# Reading an arginine-lined site: substitutions in a nanobody against a SixA-type phosphatase

An arginine on a helix, with acidic residues on a strand close by, gives this site its character. Around it lie small alanines, a few apolar side chains and a second arginine further along. A binder here has to satisfy charge and cover greasy surface at once.

The target is a SixA phosphatase family protein from *Parolsenella catena*; the sequence shown may be one domain of it. The binder is a nanobody, a single antibody domain that makes contact mainly through three loops, CDR1 to CDR3. Structures and binding effects alike are computed here, and none has been measured.

Target sequence: MARTLILVRHGKAQKPQLGLADADRALVPGAAEALAATYRTAFALLRGMESAELWVSPALRARQTAAQVSRALVGNGVKIGADRELPCLLEQDVDAFHKLIEQSAEDTCIVAVGHIPFMEDELVDLTG

Starting binder sequence: QVQLVESGGGLVQPGRSLRLSCAASGYTFPIYYMAWYRQAPGKQRELVASIISSGSTRYADSVKGRFTISRDNGKNTVYLQMNSLKPEDTAVYYCNVFGPEYWGQGTQVTVSS

This is the structural model for those sequences.
């Protein structure tokens, strides 16, 4: 079995503002509910998997997005195995990210929640 | 569908401690993200601390070293141990899960001589 890697960029968040640290930018009102509706259908492709690991950027907008991913996985019968907050997803450290993937079990399903452009460069790669 | 019930607030003197709890019911699996926010009169609601299901935490700078967030995944309950309380900690404290629209009713903490 090959690894399954799903890359999720965070949902719509507050724009940069004076006095607001980037890591503290939250999802805008309504974004979490819109993601919940979309993800319920999108993550149906993982039905039949026993579990998935959830890897999340430490930014607030990514944590809030991951909460919706978690609801969608559970709603599709997929357990959340391990979860991790990974600074490399915020810092866009591709080498560190790839090293962590290499250290994971070969049949692992990983859902990673991060940021553009990192997520655009890594594109969703589902092998099953 | 998730109902949030906060408790543990009250009136205390500066330097004392309080322990807040929030029980989330109506959901049987561990909730991934749980957080405490607070809102002082005339101010915007601000994040105090958050914790994810693995136990990883994050704190506002103003409370770091004094407050400790923890959780019991089996009960979907999040706690906030608040030590060395200051008058500037006076606020309504809110439990939050899932995202920015899902709040409890809040519990008042007042730190005053």
């Amino acid at each position: 079995m090959a690894r399954t890697l799903i890359l999720v960029r965070h949902g719509k968040a507050q724009k940069p503002q004076l006095g607001l640290a980037d890591a503290d930018r939250a999802l805008v009102p309504g974004a979490a509910e819109a993601l919940a509706a979309t993800y319920r259908t999108a993550f149906a492709l993982l039905r039949g998997m026993e579990s998935a690991e959830l890897w999340v950027s430490p930014a607030l907008r990514a944590r809030q997005t991951a909460a919706q991913v978690s609801r969608a996985l559970v709603g599709n019968g997929v357990k959340i195995g391990a979860d991790r907050e990974l600074p490399c997803l915020l810092e866009q450290d591709v080498d560190a990210f790839h090293k962590l993937i290499e250290q994971s079990a070969e049949d692992t399903c990983i859902v990673a929640v991060g940021h553009i452009p990192f997520m655009e460069d890594e594109l969703v790669d589902l092998t099953g | 569908q998730v109902q949030l019930v906060e408790s543990g607030g009250g009136l205390v003197q500066p330097g004392r401690s309080l322990r807040l709890s929030c029980a989330a019911s109506g959901y049987t699996f561990p909730i991934y993200y749980m957080a405490w926010y607070r809102q002082a009169p005339g101010k915007q609601r601000e994040l105090v601390a958050s914790i994810i299901s693995s136990g990883s935490t994050r704190y506002a700078d103003s409370v770091k070293g004094r407050f400790t967030i923890s959780r019991d995944n089996g009960k979907n309950t999040v706690y906030l141990q608040m030590n060395s309380l200051k008058p500037e900690d006076t606020a309504v404290y809110y439990c939050n899960v899932f995202g920015p629209e899902y709040w409890g009713q809040g519990t008042q903490v007042t730190v005053s001589s």

Numbering is sequential along each chain. The arginine of the opening is the target's Arg63, its acidic neighbors are Asp83 and Glu85, and the second arginine is Arg71. Every step makes its substitutions in the parent, meaning the best design so far. A variant predicted to bind better becomes the next parent; otherwise the parent stays.

## Phe98Ile

Phe98 sits in CDR3 of the binder. Its backbone hydrogen-bonds to the target's Gln68, and its ring packs against Arg71. True or false: the Phe98Ile variant is predicted to outperform the parent in binding the target.

False: it is predicted to underperform, and the parent stays. The model finds no reliable placement for the variant, so no new contacts can be read. Isoleucine is apolar but has no aromatic ring to set against Arg71, which is probably part of the cost.

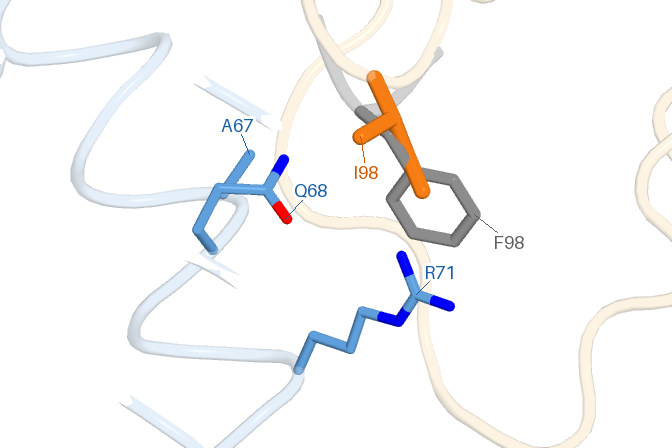
Close-up of Phe98Ile, with the old side chain in gray, the new one in orange and the target's Ala67, Gln68 and Arg71 in blue. In every panel, a dashed line is a polar contact in that particular model; only those that persist from model to model count as bonds in the text.

## Phe29Tyr

Phe29, in the binder's CDR1, packs on the target's Val74. How might Phe29Tyr affect the binder's predicted recognition of the target?

Recognition is predicted to improve, and Tyr29 enters the parent. It still packs on Val74, now also touches Ile80, and its side chain hydrogen-bonds to the backbone of Ile80. Tyrosine keeps the aromatic ring and adds a polar group, which likely explains the gain. In CDR3, Glu101 also picks up a hydrogen bond to the backbone of Ala31, and Tyr102 packs on Glu33.

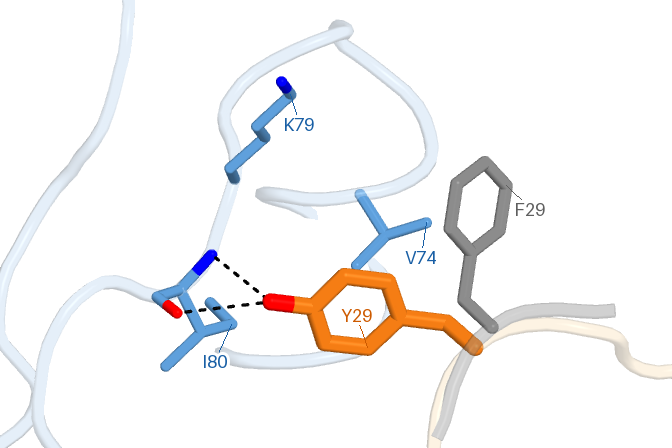
Close-up of Phe29Tyr with the target's Val74, Lys79 and Ile80.

## Ser56Glu and Glu101Ile

Ser56, in CDR2, hydrogen-bonds to the target's Arg63 and Glu85. Glu101, in CDR3, packs on Gly30, Ala32 and Glu33, and its side chain hydrogen-bonds to the backbone from Gly30 through Glu33. Identify the impact of making both substitutions on predicted binding strength.

Binding strength is predicted to decrease, so neither is kept. Glu56 packs on Glu85 despite their like charges, while Ile101 keeps only packing, on Ala32 and Glu33. Isoleucine's side chain cannot hydrogen-bond, a plausible source of loss, but the pair leaves the blame undivided. New packing by Tyr32, Tyr33 and Leu47 does not make up the difference.

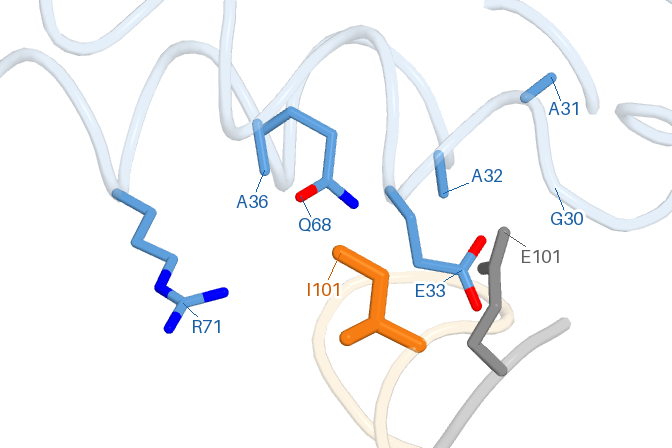
Close-up of Glu101Ile with the target's Gly30, Ala31, Ala32, Glu33, Ala36, Gln68 and Arg71.

## Tyr33Phe and Gly99Ala

In CDR1, Tyr33 packs on the target's Leu60 and Gln64. In CDR3, Gly99 makes only marginal contact with Ala32, Gln64 and Gln68. True or false: the variant with Tyr33Phe and Gly99Ala is predicted to outperform the parent.

True: it is predicted to outperform it, and both substitutions are carried forward. Phe33 packs on Leu60 and Arg63, and Ala99 on Ala67 and Gln68. Tyr32, Leu47 and Ser54 gain packing too, although Tyr29 loses its contacts with Ile80 and Arg58 a hydrogen bond to the backbone of Pro58. The added apolar character near Leu60 and Ala67 may help; which substitution matters more is unresolved.

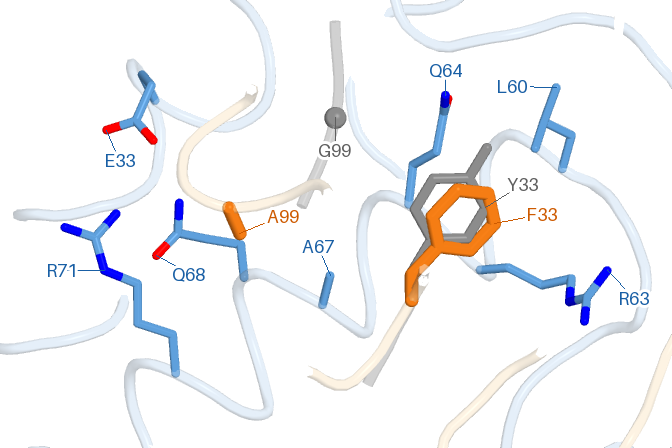
Close-up of Tyr33Phe and Gly99Ala with the target's Glu33, Leu60, Arg63, Gln64, Ala67, Gln68 and Arg71.

## Ser54Glu and Phe98Ser

Ser54, in CDR2, packs on the target's Asp83 and hydrogen-bonds to it through its backbone. Phe98 now packs on Leu27, Ala32 and Gln64. What would Ser54Glu and Phe98Ser together do to predicted recognition?

Recognition is predicted to suffer badly, and the parent stays. Glu54 keeps both contacts with Asp83, but Ser98 has little more than a glancing touch on Ala67. Serine is small and polar, so the loss of Phe98's apolar bulk is a likely contributor. The glutamate's share cannot be separated out.

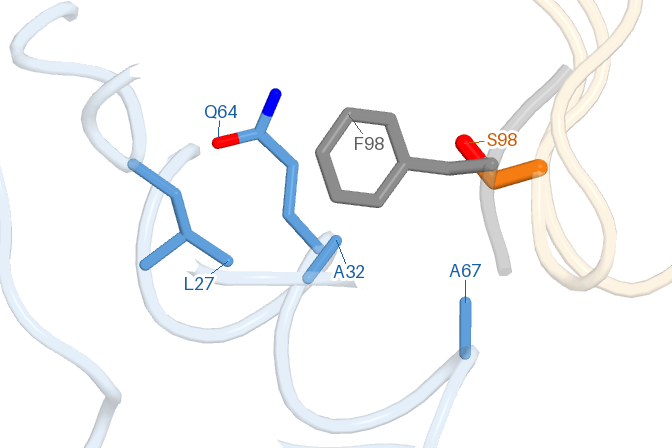
Close-up of Phe98Ser with the target's Leu27, Ala32, Gln64 and Ala67.

## Tyr29Gly and Ala99Gly

Tyr29 packs on the target's Arg71 in the current parent, and Ala99 packs on Ala67 and Gln68. Identify the impact of turning both into glycine on predicted binding strength.

Binding strength is predicted to decrease, and both glycines are dropped. Gly29 has no lasting contact with the target, and Gly99 only grazes Gln68 and Arg71. Glycine has no side chain to pack with, which probably accounts for the loss, though not for how it divides between the two positions.

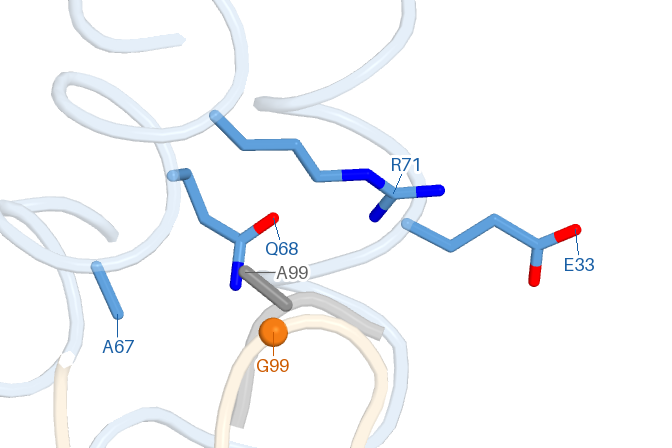
Close-up of Ala99Gly with the target's Glu33, Ala67, Gln68 and Arg71.

## Tyr32Asp and Phe33Trp

Tyr32, in the middle of CDR1's contact surface, packs on the target's Leu54, Ala66, Ala67, Ser70 and Asp83. Its neighbor Phe33 packs on Leu60 and Arg63. True or false: the variant with Tyr32Asp and Phe33Trp is predicted to outperform the parent.

False: it is predicted to underperform by a wide margin, and the parent stays. The variant has no dependable modelled placement. Aspartate would put a small, charged group where an aromatic ring meets Leu54 and the alanines, a probable problem. Whether tryptophan also does harm is not shown.

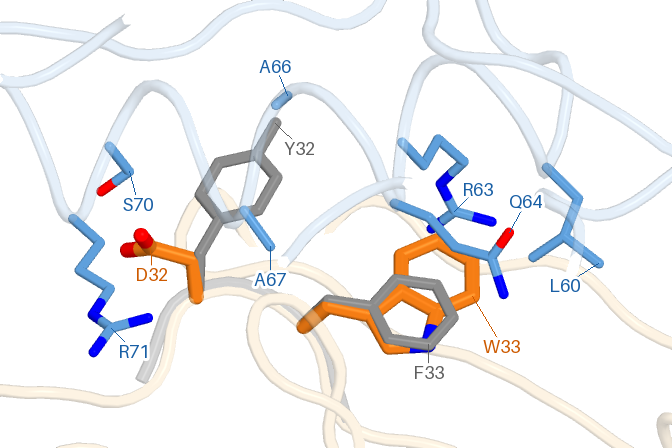
Close-up of Tyr32Asp and Phe33Trp, the variant laid onto the earlier design's pose, with target residues including Leu60, Arg63, Ala66, Ala67 and Ser70.

## Arg58Pro

Arg58, in CDR2, forms a salt bridge with the target's Glu85 and packs on Arg63. How might Arg58Pro alter the binder's predicted recognition?

Recognition is predicted to suffer severely, and Arg58 stays. No trustworthy pose emerges for the variant. Proline has no charge with which to answer Glu85, so losing the salt bridge is a likely reason. As the only change in this step, the substitution carries the whole predicted effect.

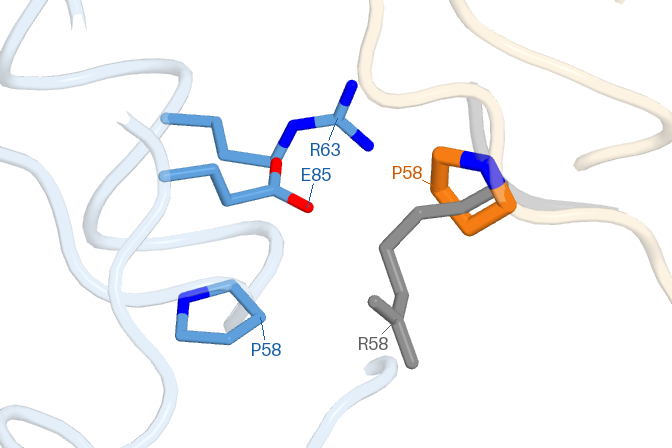
Close-up of Arg58Pro, the variant laid onto the earlier design's pose, with the target's Pro58, Arg63 and Glu85.

## Pro30Arg and Tyr32Met

Pro30, in CDR1, has no lasting contact with the target. Tyr32 packs on Leu54, Ala66, Ala67, Ser70 and Asp83. Identify the impact of Pro30Arg with Tyr32Met on predicted binding strength.

Binding strength is predicted to fall sharply, and the parent stays. Arg30 finds no steady partner either. Met32 still packs on Ala66, Ala67 and Ser70 but loses Leu54 and Asp83. Methionine is apolar but not aromatic, so it may be a poor stand-in for tyrosine. New contacts from Phe98 to Gln68 and from Ala99 to Arg71 do not rescue the variant.

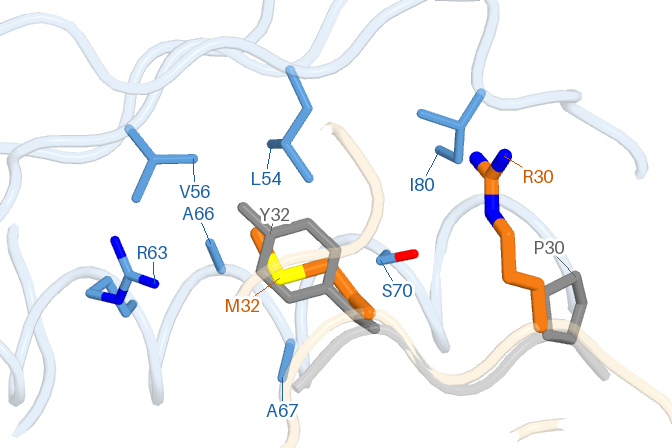
Close-up of Tyr32Met and Pro30Arg with target residues including Leu54, Arg63, Ala66, Ala67 and Ser70.

## Ser53Gly and Ser56Arg

Both serines lie in CDR2. Ser53 hydrogen-bonds to the target's Asp83; Ser56 hydrogen-bonds to Glu85, packs on it, and reaches Arg63 through its backbone. True or false: the variant with Ser53Gly and Ser56Arg is predicted to outperform the parent.

False: it is predicted to underperform, and the serines remain. Gly53 scarcely meets Asp83, and Arg56 packs on Glu85 without a hydrogen bond. Glycine has no side chain to bond with Asp83, a likely part of the loss. The effect of Arg56 is harder to read, since its charge is opposite to that of Glu85.

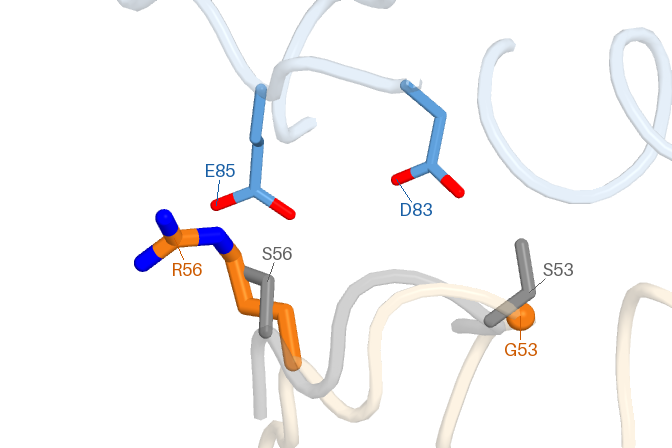
Close-up of Ser56Arg and Ser53Gly with the target's Asp83 and Glu85.

## Ser50Trp and Pro100Arg

Ser50, in CDR2, hydrogen-bonds to the target's Arg63. Pro100, in CDR3, packs on Arg71. What would Ser50Trp and Pro100Arg together do to predicted recognition?

Recognition is predicted to suffer greatly, and neither substitution is kept. The model offers no confident placement. Arg100 would bring a positive charge toward the positive Arg71, which may contribute, but the much larger Trp50 arrives at the same time and the two effects cannot be separated.

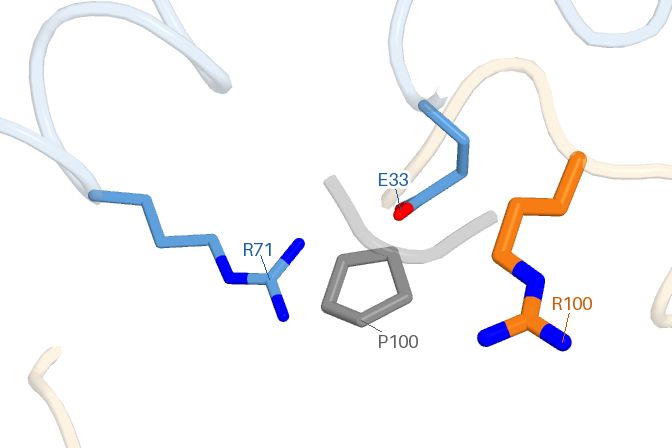
Close-up of Pro100Arg, the variant laid onto the earlier design's pose, with the target's Glu33 and Arg71.

## Tyr32Arg and Ile51Val

Tyr32 packs on the target's Leu54, Ala66, Ala67, Ser70 and Asp83, while Ile51, in CDR2, only skims Arg63. Identify the impact of Tyr32Arg with Ile51Val on predicted binding strength.

Binding strength is predicted to drop heavily, and the parent stays. Again the variant's pose is too uncertain to read. Arginine is charged where tyrosine covers largely apolar surface, a likely source of trouble. Ile51Val is the milder change, but its effect is not isolated.

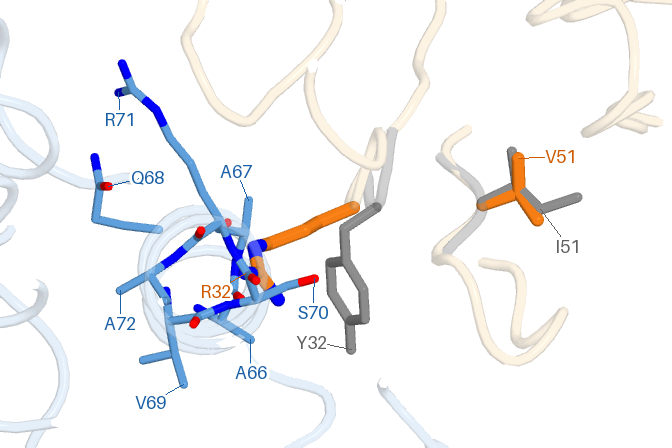
Close-up of Tyr32Arg and Ile51Val, the variant laid onto the earlier design's pose, with target residues including Ala66, Ala67, Ser70 and Arg71.

## Ser50Glu and Phe98Ser

Ser50 hydrogen-bonds to the target's Arg63, and Phe98 packs on Leu27, Ala32 and Gln64. True or false: the variant with Ser50Glu and Phe98Ser is predicted to outperform the parent.

False: it is predicted to fall far short, and the parent stays. Glu50 does form a salt bridge with Arg63 and packs on Leu60, yet Ser98 barely reaches Ala67. The missing aromatic bulk at position 98 probably outweighs the new salt bridge, though the pairing keeps this tentative. Ser54 also loses its packing on Asp83.

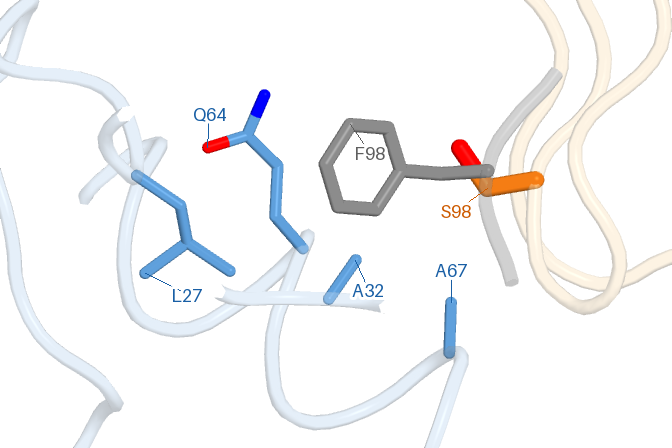
Close-up of Phe98Ser with the target's Leu27, Ala32, Gln64 and Ala67.

## Tyr32Glu and Ser54His

Tyr32 packs on the target's Leu54, Ala66, Ala67, Ser70 and Asp83. Ser54 packs on Asp83 and hydrogen-bonds to it through its backbone. How might Tyr32Glu and Ser54His together affect predicted recognition?

Recognition is predicted to suffer badly, and both original residues stay. No reliable pose is found. Glu32 would set a negative charge near Asp83 and against apolar neighbors, a plausible cause. The contribution of His54 remains unknown.

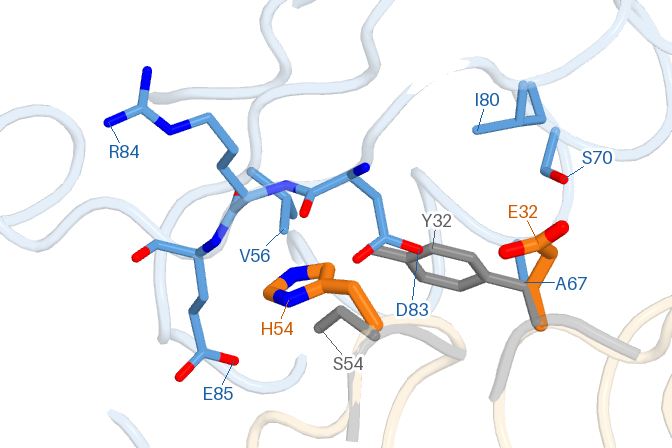
Close-up of Tyr32Glu and Ser54His, the variant laid onto the earlier design's pose, with target residues including Ala67, Ser70, Asp83 and Glu85.

## Tyr29Met and Pro100Phe

Tyr29, in CDR1, and Pro100, in CDR3, both pack on the target's Arg71. Identify the impact of Tyr29Met with Pro100Phe on predicted binding strength.

Binding strength is predicted to increase greatly, and both substitutions join the parent. Met29 packs on Val74, while Phe100 packs on Ala32, Glu33, Ala36 and Arg71. Phenylalanine's larger apolar surface suits the alanines and may drive much of the gain, but the pair is not separated. Phe98 regains its backbone hydrogen bond to Gln68 while losing its packing on Leu27 and Ala32.

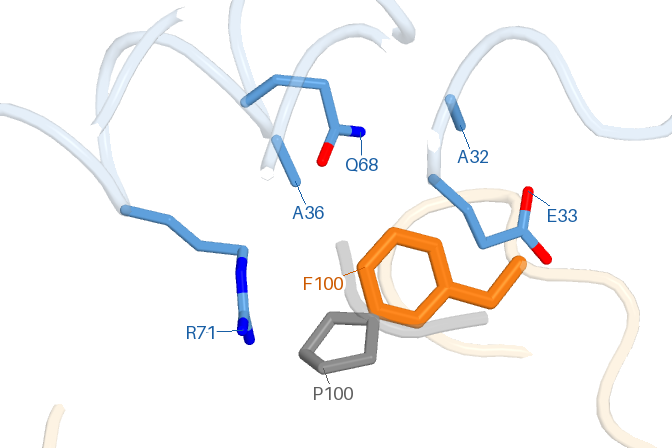
Close-up of Pro100Phe, the old binder laid onto the new pose, with the target's Ala32, Glu33, Ala36, Gln68 and Arg71.

## Ser56Arg and Thr57Leu

Ser56 hydrogen-bonds to the target's Glu85, and the adjacent Thr57 makes only slight contact with Arg63. True or false: the variant with Ser56Arg and Thr57Leu is predicted to outperform the parent.

False: it is predicted to underperform by a large margin, and the parent stays. The modelled pose is not dependable. Arginine and Glu85 carry opposite charges, so simple charge matching would not forecast this result, and the contacts do not explain it.

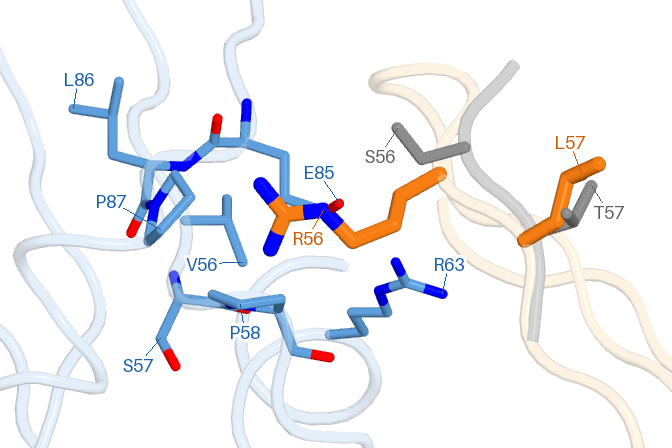
Close-up of Ser56Arg and Thr57Leu, the variant laid onto the earlier design's pose, with target residues including Pro58, Arg63 and Glu85.

## Phe100Asp

Phe100 packs on the target's Ala32, Glu33, Ala36 and Arg71. What would Phe100Asp do to the binder's predicted recognition?

Recognition is predicted to look essentially the same, so the parent keeps Phe100. Asp100 packs on Glu33 and forms a salt bridge with Arg71. That salt bridge probably offsets the lost apolar packing. Elsewhere, Tyr27 and Met29 gain contacts, while Tyr32 loses Ser70 and Glu101 loses Pro29.

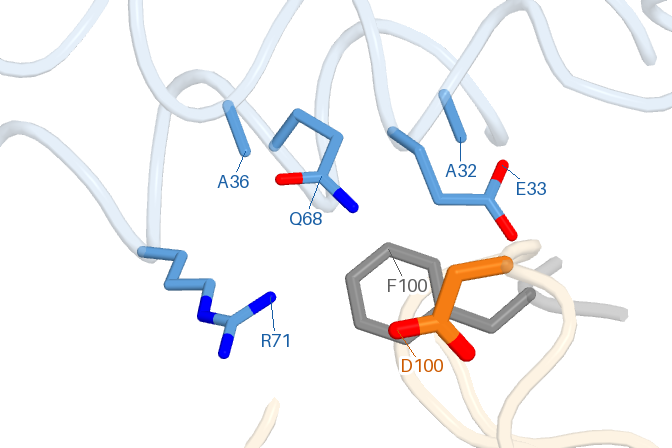
Close-up of Phe100Asp with the target's Ala32, Glu33, Ala36, Gln68 and Arg71.

## The best design and what this target wants

The overall best is the parent that came out of Tyr29Met with Pro100Phe. It differs from the starting binder by Phe29Met, Tyr33Phe, Gly99Ala and Pro100Phe, and is predicted to bind far better than that start.

Final binder sequence: QVQLVESGGGLVQPGRSLRLSCAASGYTMPIYFMAWYRQAPGKQRELVASIISSGSTRYADSVKGRFTISRDNGKNTVYLQMNSLKPEDTAVYYCNVFAFEYWGQGTQVTVSS

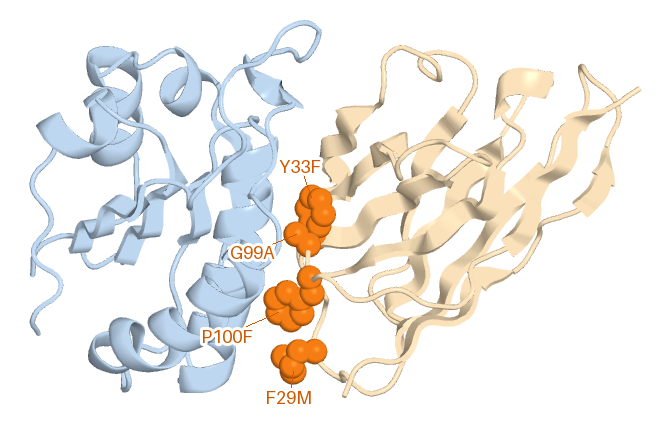
The whole final complex, with the target in pale blue, the binder in pale orange and the side chains that differ from the start as orange spheres.

The predictions favor an aromatic CDR1 center. Tyr32 covers Leu54, Ala66, Ala67 and Ser70, and every variant lacking it, whether acidic, basic or methionine, fares far worse, though always alongside a second substitution. Phe33 suits Leu60 and Arg63. Position 29 wants a side chain that reaches Val74: tyrosine improves on phenylalanine by itself, methionine does well in a pair, and glycine appears in a losing one.

In CDR3, Phe98 should stay aromatic: isoleucine alone is worse, and serine appears in two much weaker pairs. Alanine looks preferable to glycine at 99, again judged only from pairs. Position 100 accepts either phenylalanine, against the alanines, or aspartate, against Arg71; arginine there is doubtful. Glu101 is best kept for its hydrogen bonds to the target's backbone.

CDR2 handles the polar side of the site. Arg58 has the clearest case, since proline alone is predicted to be severely damaging, and in the final model it forms a salt bridge with Asp24. Small serines at 50, 53, 54 and 56 serve Arg63, Asp83 and Glu85, and no replacement tried there appears in an improved design, though all were tested in pairs. The wider caution is that an opposite charge is not enough: Glu50 gains a salt bridge to Arg63, and Arg56 faces Glu85, yet the variants carrying them are predicted to lose.